Scientist: The target is a translation elongation factor EFTu-like domain-containing protein, possibly just one domain of it: MAEEKKDLGREVGRITHYFDKIGVAVIELSGELKVGDTIVVTSHEKEFEQKVDSIQVEHQQVQQARPGDAVGLKVSQPVKEGDMAYLKQV

The starting binder is a nanobody of 118 residues: EVQLLESGGGEVQPGGSLRLSCAASGFLVSDYFMHWYRQAPGKQREWVSTIADDGFIMYAESVKGRFTISRDNAKNTLYLQMSSLRAEDTAVYYCARSDDLLLDPDVWGQGTLVTVKP

Predicted complex (target, then binder):
């Protein structure tokens, strides 16, 4: 029997690097992302959601970032390269 | 005492190359996020490149493909190889250290001037 699929929202990016000592992910965006958005990050064994409290693009704090940007942001649980982030509309 | 000292700046023609060095003392460059920044006359200081403690490397879009950051952990030295230089690359170049990708640097060098003649 197929598992019921979760609605994760709109894909917003892919994890390209994770700094495990500081809990920071680098995400290459495929959609718009704003401070205050909630994202769902899927890992191979779990998924979690979190609010985006800050976004850095080229080492500058920004209020929003666009497709194609590489953003740095804190994540609440470990992630790895290739994990996907989805925008949850709130 | 924690210090960073840049060197290698100078005058160069458009299309030329320079290699900047940053000697660190009082800490190991391999333990930190190490950065290059630059400040052109009358402009805000801007980020150029980072090499993280784990070796991950990032570049500002304006320099990608032209500049290469590296480090020599045995010499405790950070480098910036600049090529295909343009007039807009004229700036004082600083190396800097931070604990975290998202934090402002806590240690700065004095800077080295790079002048690309128009």
């Amino acid at each position: 029997m197929a598992e019921e699929k979760k609605d994760l929202g709109r894909e917003v990016g892919r994890i390209t690097h994770y700094f495990d000592k500081i809990g920071v992910a680098v995400i290459e965006l495929s959609g718009e992302l704003k401070v205050g958005d909630t994202i769902v990050v899927t890992s191979h064994e779990k998924e979690f959601e979190q609010k985006v409290d800050s976004i850095q693009v080229e080492h500058q704090q920004v209020q929003q970032a666009r497709p194609g940007d590489a953003v740095g942001l804190k994540v609440s649980q470990p992630v790895k390269e290739g994990d996907m982030a989805y925008l949850k509309q709130v | 005492e924690v210090q960073l000292l840049e060197s290698g700046g100078g005058e160069v023609q458009p299309g030329g190359s320079l290699r900047l060095s940053c000697a660190a003392s009082g800490f190991l460059v391999s333990d930190y996020f190490m950065h290059w920044y630059r400040q052109a006359p009358g402009k805000q200081r801007e980020w150029v490149s980072t090499i993280a403690d784990d070796g991950f490397i990032m570049y500002a879009e304006s320099v990608k493909g032209r500049f290469t950051i590296s480090r020599d952990n045995a010499k405790n030295t950070l480098y910036l190889q600049m090529s295909s230089l343009r007039a807009e690359d004229t700036a004082v170049y600083y190396c800097a250290r931070s604990d975290d990708l998202l934090l402002d640097p806590d240690v700065w060098g004095q800077g080295t001037l790079v002048t690309v003649k128009p």

Where do they meet?

Colleague: On target strands and loops, where hydrophobic F19, I22 and V24 lie among polar H17, Q56, E58, H59 and K74. The binder uses its three CDR loops and some framework. Numbering is sequential along each chain, with no antibody scheme. Every structure and binding outcome here comes from computation rather than experiment.

Scientist: The first step introduces H35L in CDR1 and F56Y in CDR2. Binder H35 grazes target H59, and binder F56 rests on target H17 and F19. What happens to binding?

Colleague: Predicted binding increases, and both substitutions are kept. The leucine settles against target H59, while the tyrosine retains the old ring's partners. Better packing at 35 may explain the gain, but neither substitution is isolated.

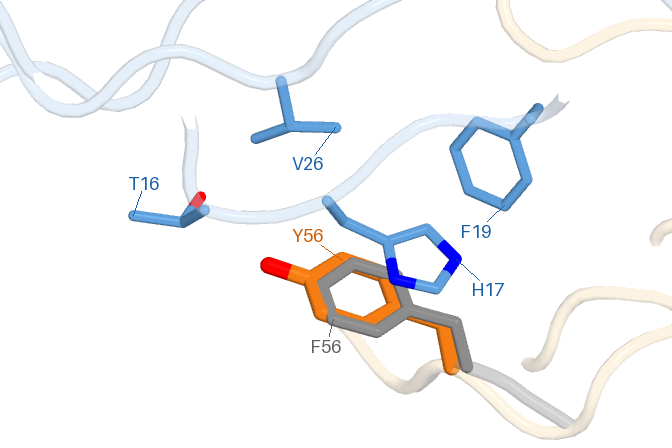
Binder F56Y beside target T16, H17, F19 and V26, with the old side chain gray, the new one orange and target residues blue. Each close-up shows one of several predicted models, with close polar atoms joined by dashes; some don't hold up in repeat predictions, and the text doesn't count them.

Scientist: Binder V29 in CDR1 has no lasting contact, while L101 in CDR3 lies against target F19 and V24 and hydrogen-bonds through its backbone to target Q56 and H59. Is V29I with L101D likely to be harmful?

Colleague: Yes, it is predicted to be harmful. The isoleucine makes no steady contact, the aspartate only brushes target I22, and binder L102 loses target G72 and L73. A charge probably suits this hydrophobic patch poorly, though V29I could contribute.

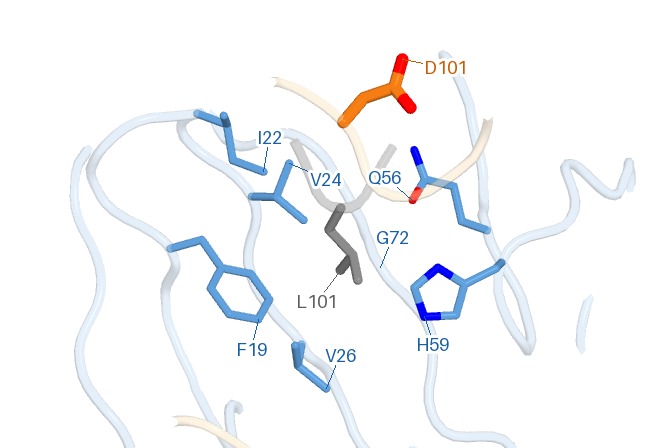
Binder L101D with target residues including F19, I22 and V24.

Scientist: What is the net effect of L101N alone, replacing that same leucine on target F19 and V24?

Colleague: A net loss in predicted binding. The asparagine finds no stable partner, and binder L102 again leaves target G72 and L73. Asparagine is uncharged, so losing the hydrophobic side chain seems enough to unsettle the loop.

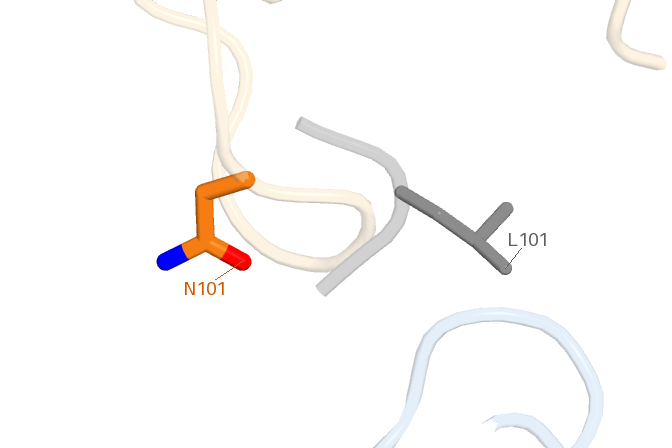
Binder L101N, with the old binder laid onto the new pose and no target residue near enough to draw.

Scientist: Binder D53 in CDR2 just reaches target K21. Explain what D53Y does.

Colleague: It enhances modelled binding and joins H35L and F56Y in the best design so far. The tyrosine lies against target F19 and K21 and hydrogen-bonds to the K21 backbone. Covering an aromatic ring and a lysine's long side chain apparently outweighs a lost backbone hydrogen bond from binder L102 to target Q56.

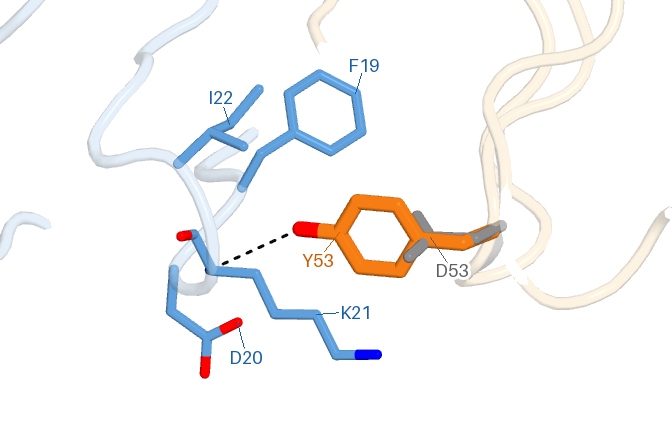
Binder D53Y beside target F19, D20, K21 and I22.

Scientist: Binder Y53 now covers target F19 and K21, and L102 in CDR3 nestles among target V24, Q56, G72 and L73. Is the effect of Y53R with L102I on affinity positive, negative or null?

Colleague: Strongly negative, by prediction. The arginine merely skims target I22, and the isoleucine holds only target Q56, by packing and a backbone hydrogen bond. Binder L101 also loses target V24. Losing the ring and moving the leucine's branch nearer the backbone may both spoil the fit.

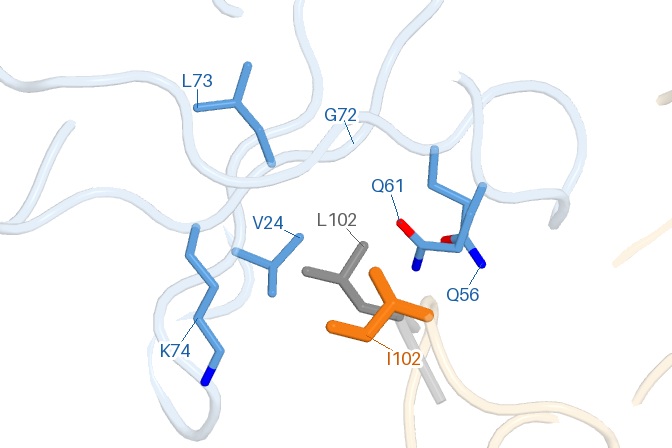
Binder L102I with target residues including V24, Q56, G72 and L73.

Scientist: In CDR2, binder D54 hydrogen-bonds to target H17 and touches target F19, while binder Y56 rests on both. What happens with D54Y and Y56L?

Colleague: Predicted binding decreases sharply. The variant cannot be placed reliably, so its contacts are unknown. Removing the aspartate's hydrogen bond is a plausible cause, but so is losing the ring at 56.

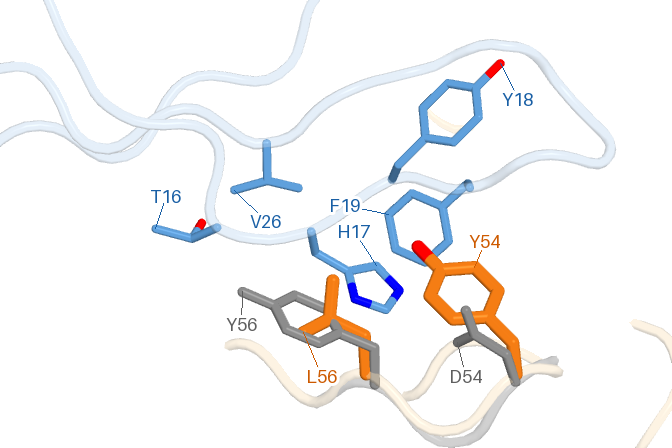
Binder D54Y and Y56L laid onto the earlier design's pose, near target H17, Y18 and F19.

Scientist: Is D54L with L101V likely to do harm? It replaces the aspartate bonded to target H17 and the leucine on target F19 and V24.

Colleague: Yes, the expected harm is large, and again no dependable pose emerges. A leucine side chain cannot supply that hydrogen bond, which may matter, although this step cannot separate the two substitutions.

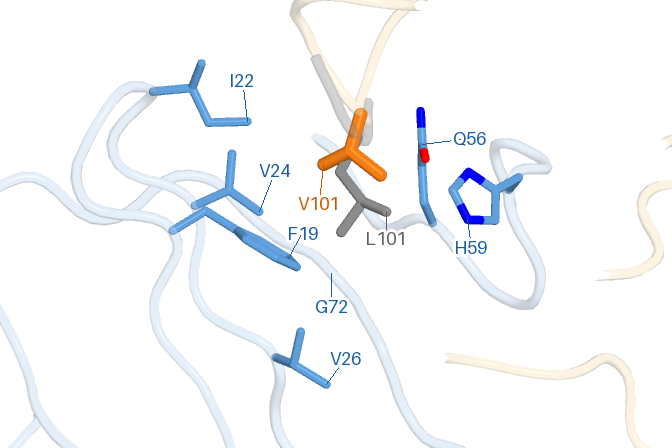
Binder L101V with target residues including F19, V24 and Q56.

Scientist: Binder D99 in CDR3 only brushes target I22. What is the net effect of giving the best design so far D99L?

Colleague: No net effect is predicted, so D99 stays. The leucine is just as peripheral, and a hydrophobic side chain presumably offers little without a surface to cover.

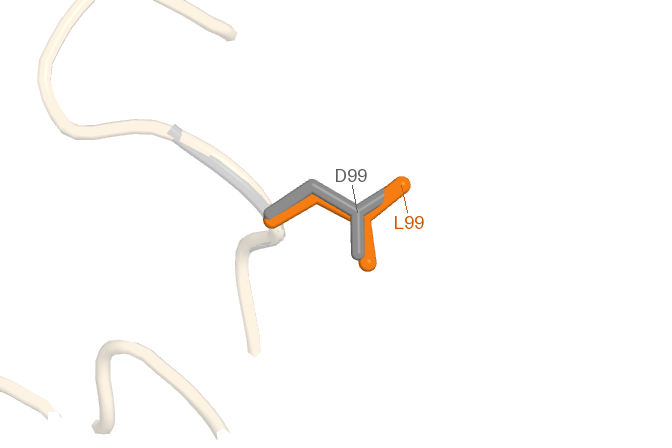
Binder D99L, with no target residue near enough to draw.

Scientist: Binder L103, also in CDR3, has marginal contact with target Q56. What does L103I do?

Colleague: It leaves computed binding about unchanged and is not kept. The isoleucine also hardly reaches target Q56, so the difference in branching probably goes unfelt.

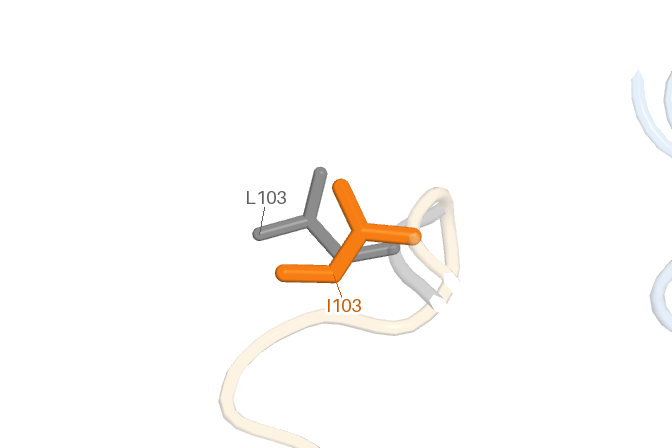
Binder L103I, with no target residue within drawing distance.

Scientist: Binder Y53 engages target F19 and K21, and D100 in CDR3 leans on target I22. Is Y53P with D100E positive, negative or null for affinity?

Colleague: Negative in the prediction, by a wide margin. The glutamate still meets target I22, but the proline has no steady contact. That suggests the missing tyrosine, perhaps with proline constraining the loop, though D100E is not cleared.

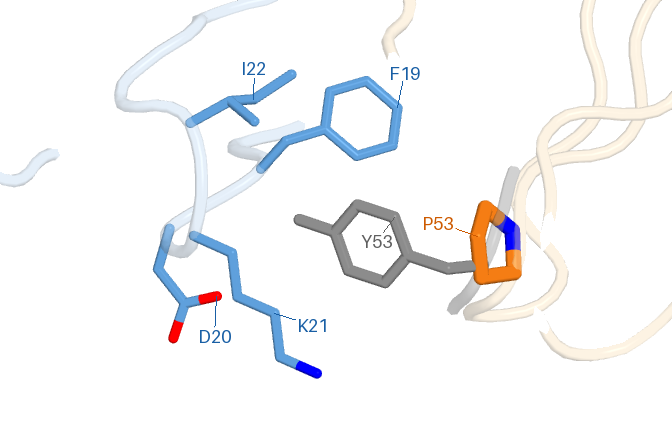
Binder Y53P beside target F19, D20, K21 and I22.

Scientist: Suppose Y53E alone replaces that ring on target F19 and K21. What happens to binding?

Colleague: It is predicted to decrease. The glutamate scarcely touches target K21, despite their opposite charges. Like the original aspartate, it seems a poor substitute for tyrosine's packing and its hydrogen bond to the target backbone.

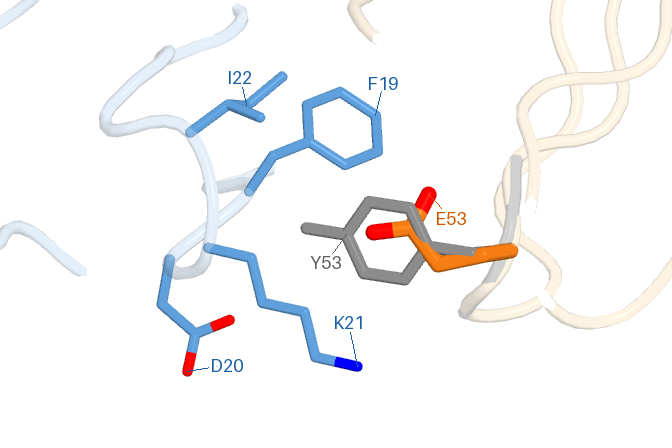
Binder Y53E beside target F19, D20, K21 and I22.

Scientist: Binder A52 in CDR2 sits against target F19, and binder Y56 against target H17 and F19. Is A52S with Y56N likely to be harmful?

Colleague: Yes, harm is expected. Both new residues keep those partners, and the asparagine even adds a hydrogen bond to target H17, so the contacts alone do not explain it. More polar side chains may cover target F19 less favorably.

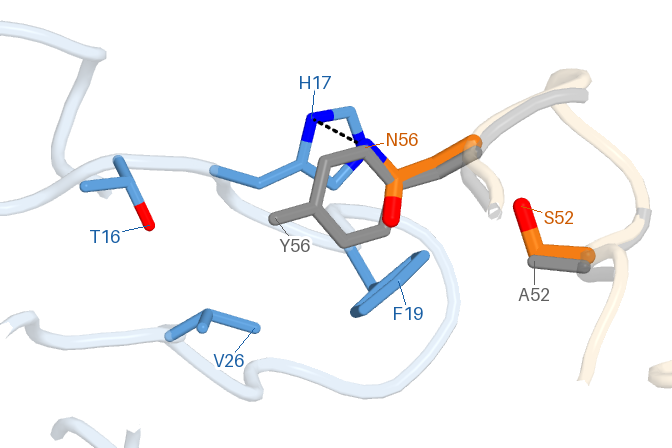
Binder Y56N and A52S near target T16, H17, F19 and V26.

Scientist: In CDR3, binder S98 has no consistent contact, while D100 rests on target I22. What is the net effect of S98T with D100S?

Colleague: A net loss in modelled binding. The threonine gains no partner, and the shorter serine only grazes target I22. Binder L101 loses target V24, and binder L102 loses target G72 and L73, suggesting that one or both original residues help position the leucines.

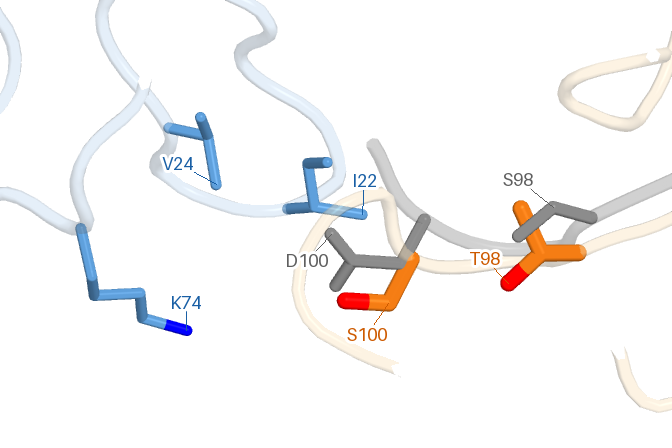
Binder D100S and S98T near target I22, V24 and K74.

Scientist: Explain what A52M does, given that the binder's alanine already touches target F19.

Colleague: It greatly impairs predicted binding. The methionine still meets that ring, but binder E61 loses its backbone hydrogen bond to target E58, and binder L102 loses target L73. Extra bulk in a tight space may shift the whole binder.

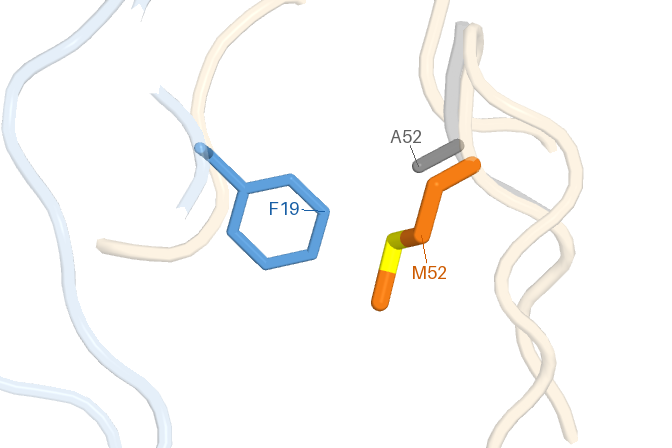
Binder A52M beside target F19.

Scientist: Binder T50 in CDR2 now skims target H59, while binder L101 covers target F19 and V24, its backbone bonded to target Q56. Is T50Y with L101V positive, negative or null?

Colleague: Essentially null for computed affinity, so neither is kept. The tyrosine reaches target F19. The valine loses target V24 but keeps F19, with backbone hydrogen bonds to target Q56 and H59. Gains may offset losses. Since valine is tolerated here, D54L looks the likelier cause of their earlier joint loss.

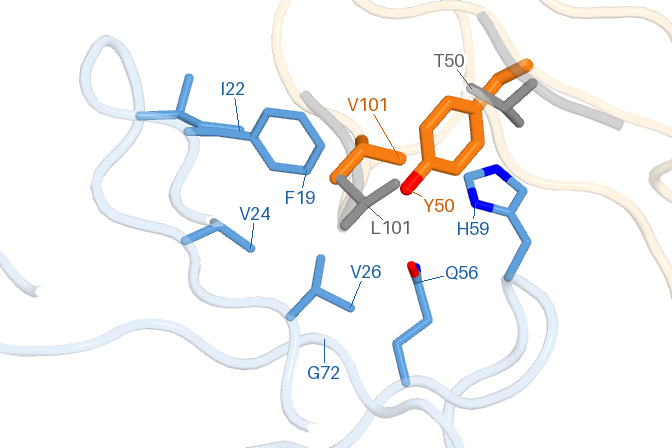
Binder L101V and T50Y with target residues including F19, V24, Q56 and H59.

Scientist: What happens if A52Y and D54L come together? Both original binder residues touch target F19, and the aspartate bonds to target H17.

Colleague: Predicted binding falls steeply, with no trustworthy pose to inspect. Crowding at 52 and a missing hydrogen bond at 54 would each fit the earlier steps, but their shares are unknown.

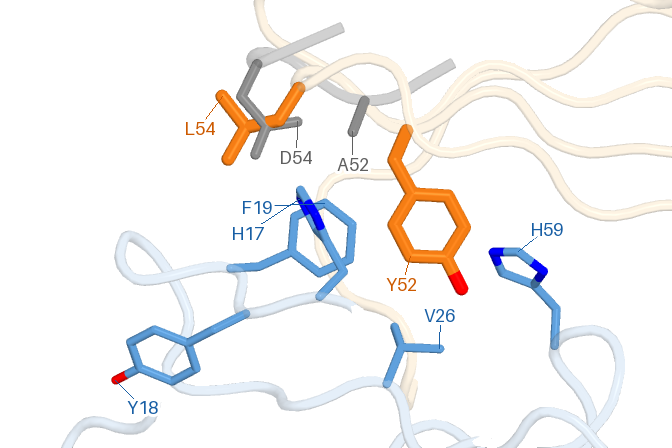
Binder D54L and A52Y with target residues including H17, F19 and H59.

Scientist: In CDR1, binder F33 spans target F19 and I22, and binder L35 meets target H59. Is F33M with L35V likely to hurt?

Colleague: Yes, weaker binding is predicted. The methionine keeps both partners, but the valine hardly reaches target H59. Shorter reach or the lost aromatic ring may be responsible, and a salt bridge gained between binder D100 and target K74 does not make up the difference.

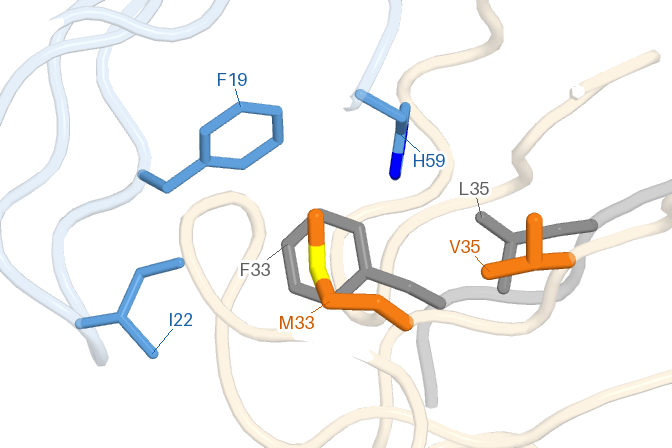
Binder F33M and L35V near target F19, I22 and H59.

Scientist: Binder L102 fits against target V24, Q56, G72 and L73. What is the net effect of L102F?

Colleague: No net effect in the prediction, so leucine stays. The ring keeps those partners and adds target S54, Q61 and K74, but binder L101 comes off target F19 and V24. The larger residue seems to gain ground at its neighbor's expense.

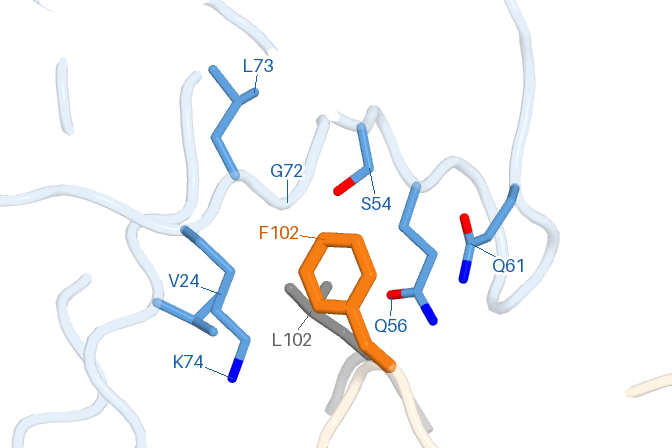
Binder L102F with target residues including V24, S54, Q61 and K74.

Scientist: Binder Y56 lies on target H17 and F19. What does Y56R do?

Colleague: It impairs predicted binding. The arginine keeps both partners and adds a hydrogen bond to the backbone of target T16, so lost contacts are not the explanation. A rigid aromatic ring may suit those target rings better than a flexible, charged chain.

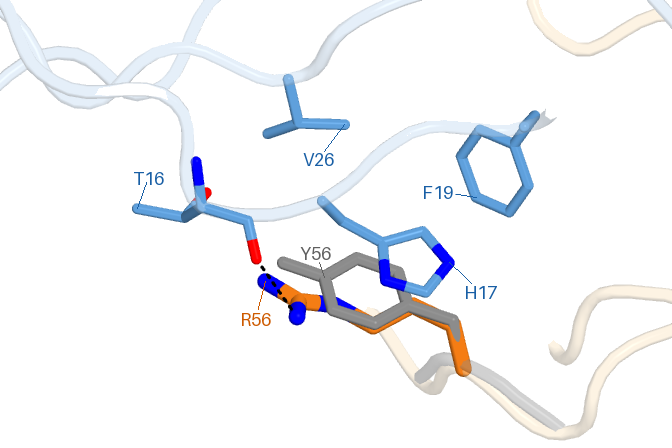
Binder Y56R beside target T16, H17, F19 and V26.

Scientist: Which design is best overall?

Colleague: The one carrying H35L, D53Y and F56Y, which has a confidently modelled interface and is predicted to bind better than the start: EVQLLESGGGEVQPGGSLRLSCAASGFLVSDYFMLWYRQAPGKQREWVSTIAYDGYIMYAESVKGRFTISRDNAKNTLYLQMSSLRAEDTAVYYCARSDDLLLDPDVWGQGTLVTVKP

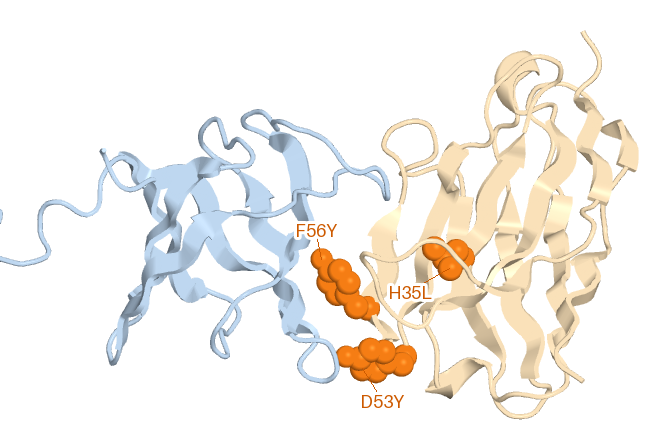
The whole final complex, with the target pale blue, the binder pale orange and the side chains changed by H35L, D53Y and F56Y as orange spheres.

Scientist: So what does this target want from a binder?

Colleague: The predictions favor surrounding target F19 with well-fitted, largely nonpolar surfaces. On the binder, that means a small alanine at 52, an aromatic ring at 56 and probably at 33, and a tyrosine at 53 that also bonds to the backbone of target K21. Binder D54 seems worth keeping for its hydrogen bond to target H17, although it is never changed alone.

In CDR3, they favor hydrophobic residues at 101 and 102, covering target F19, V24, G72 and L73, with binder S98 and D100 possibly supporting the loop. Binder L35, with framework W47 and E61, completes the interface at target E58 and H59.

They disfavor bulk at binder position 52, acidic residues at 53, arginine at 56 and polar residues at 101. An extra hydrogen bond or a wider footprint is no guarantee of better predicted binding, so judge each substitution also by what its neighbors lose.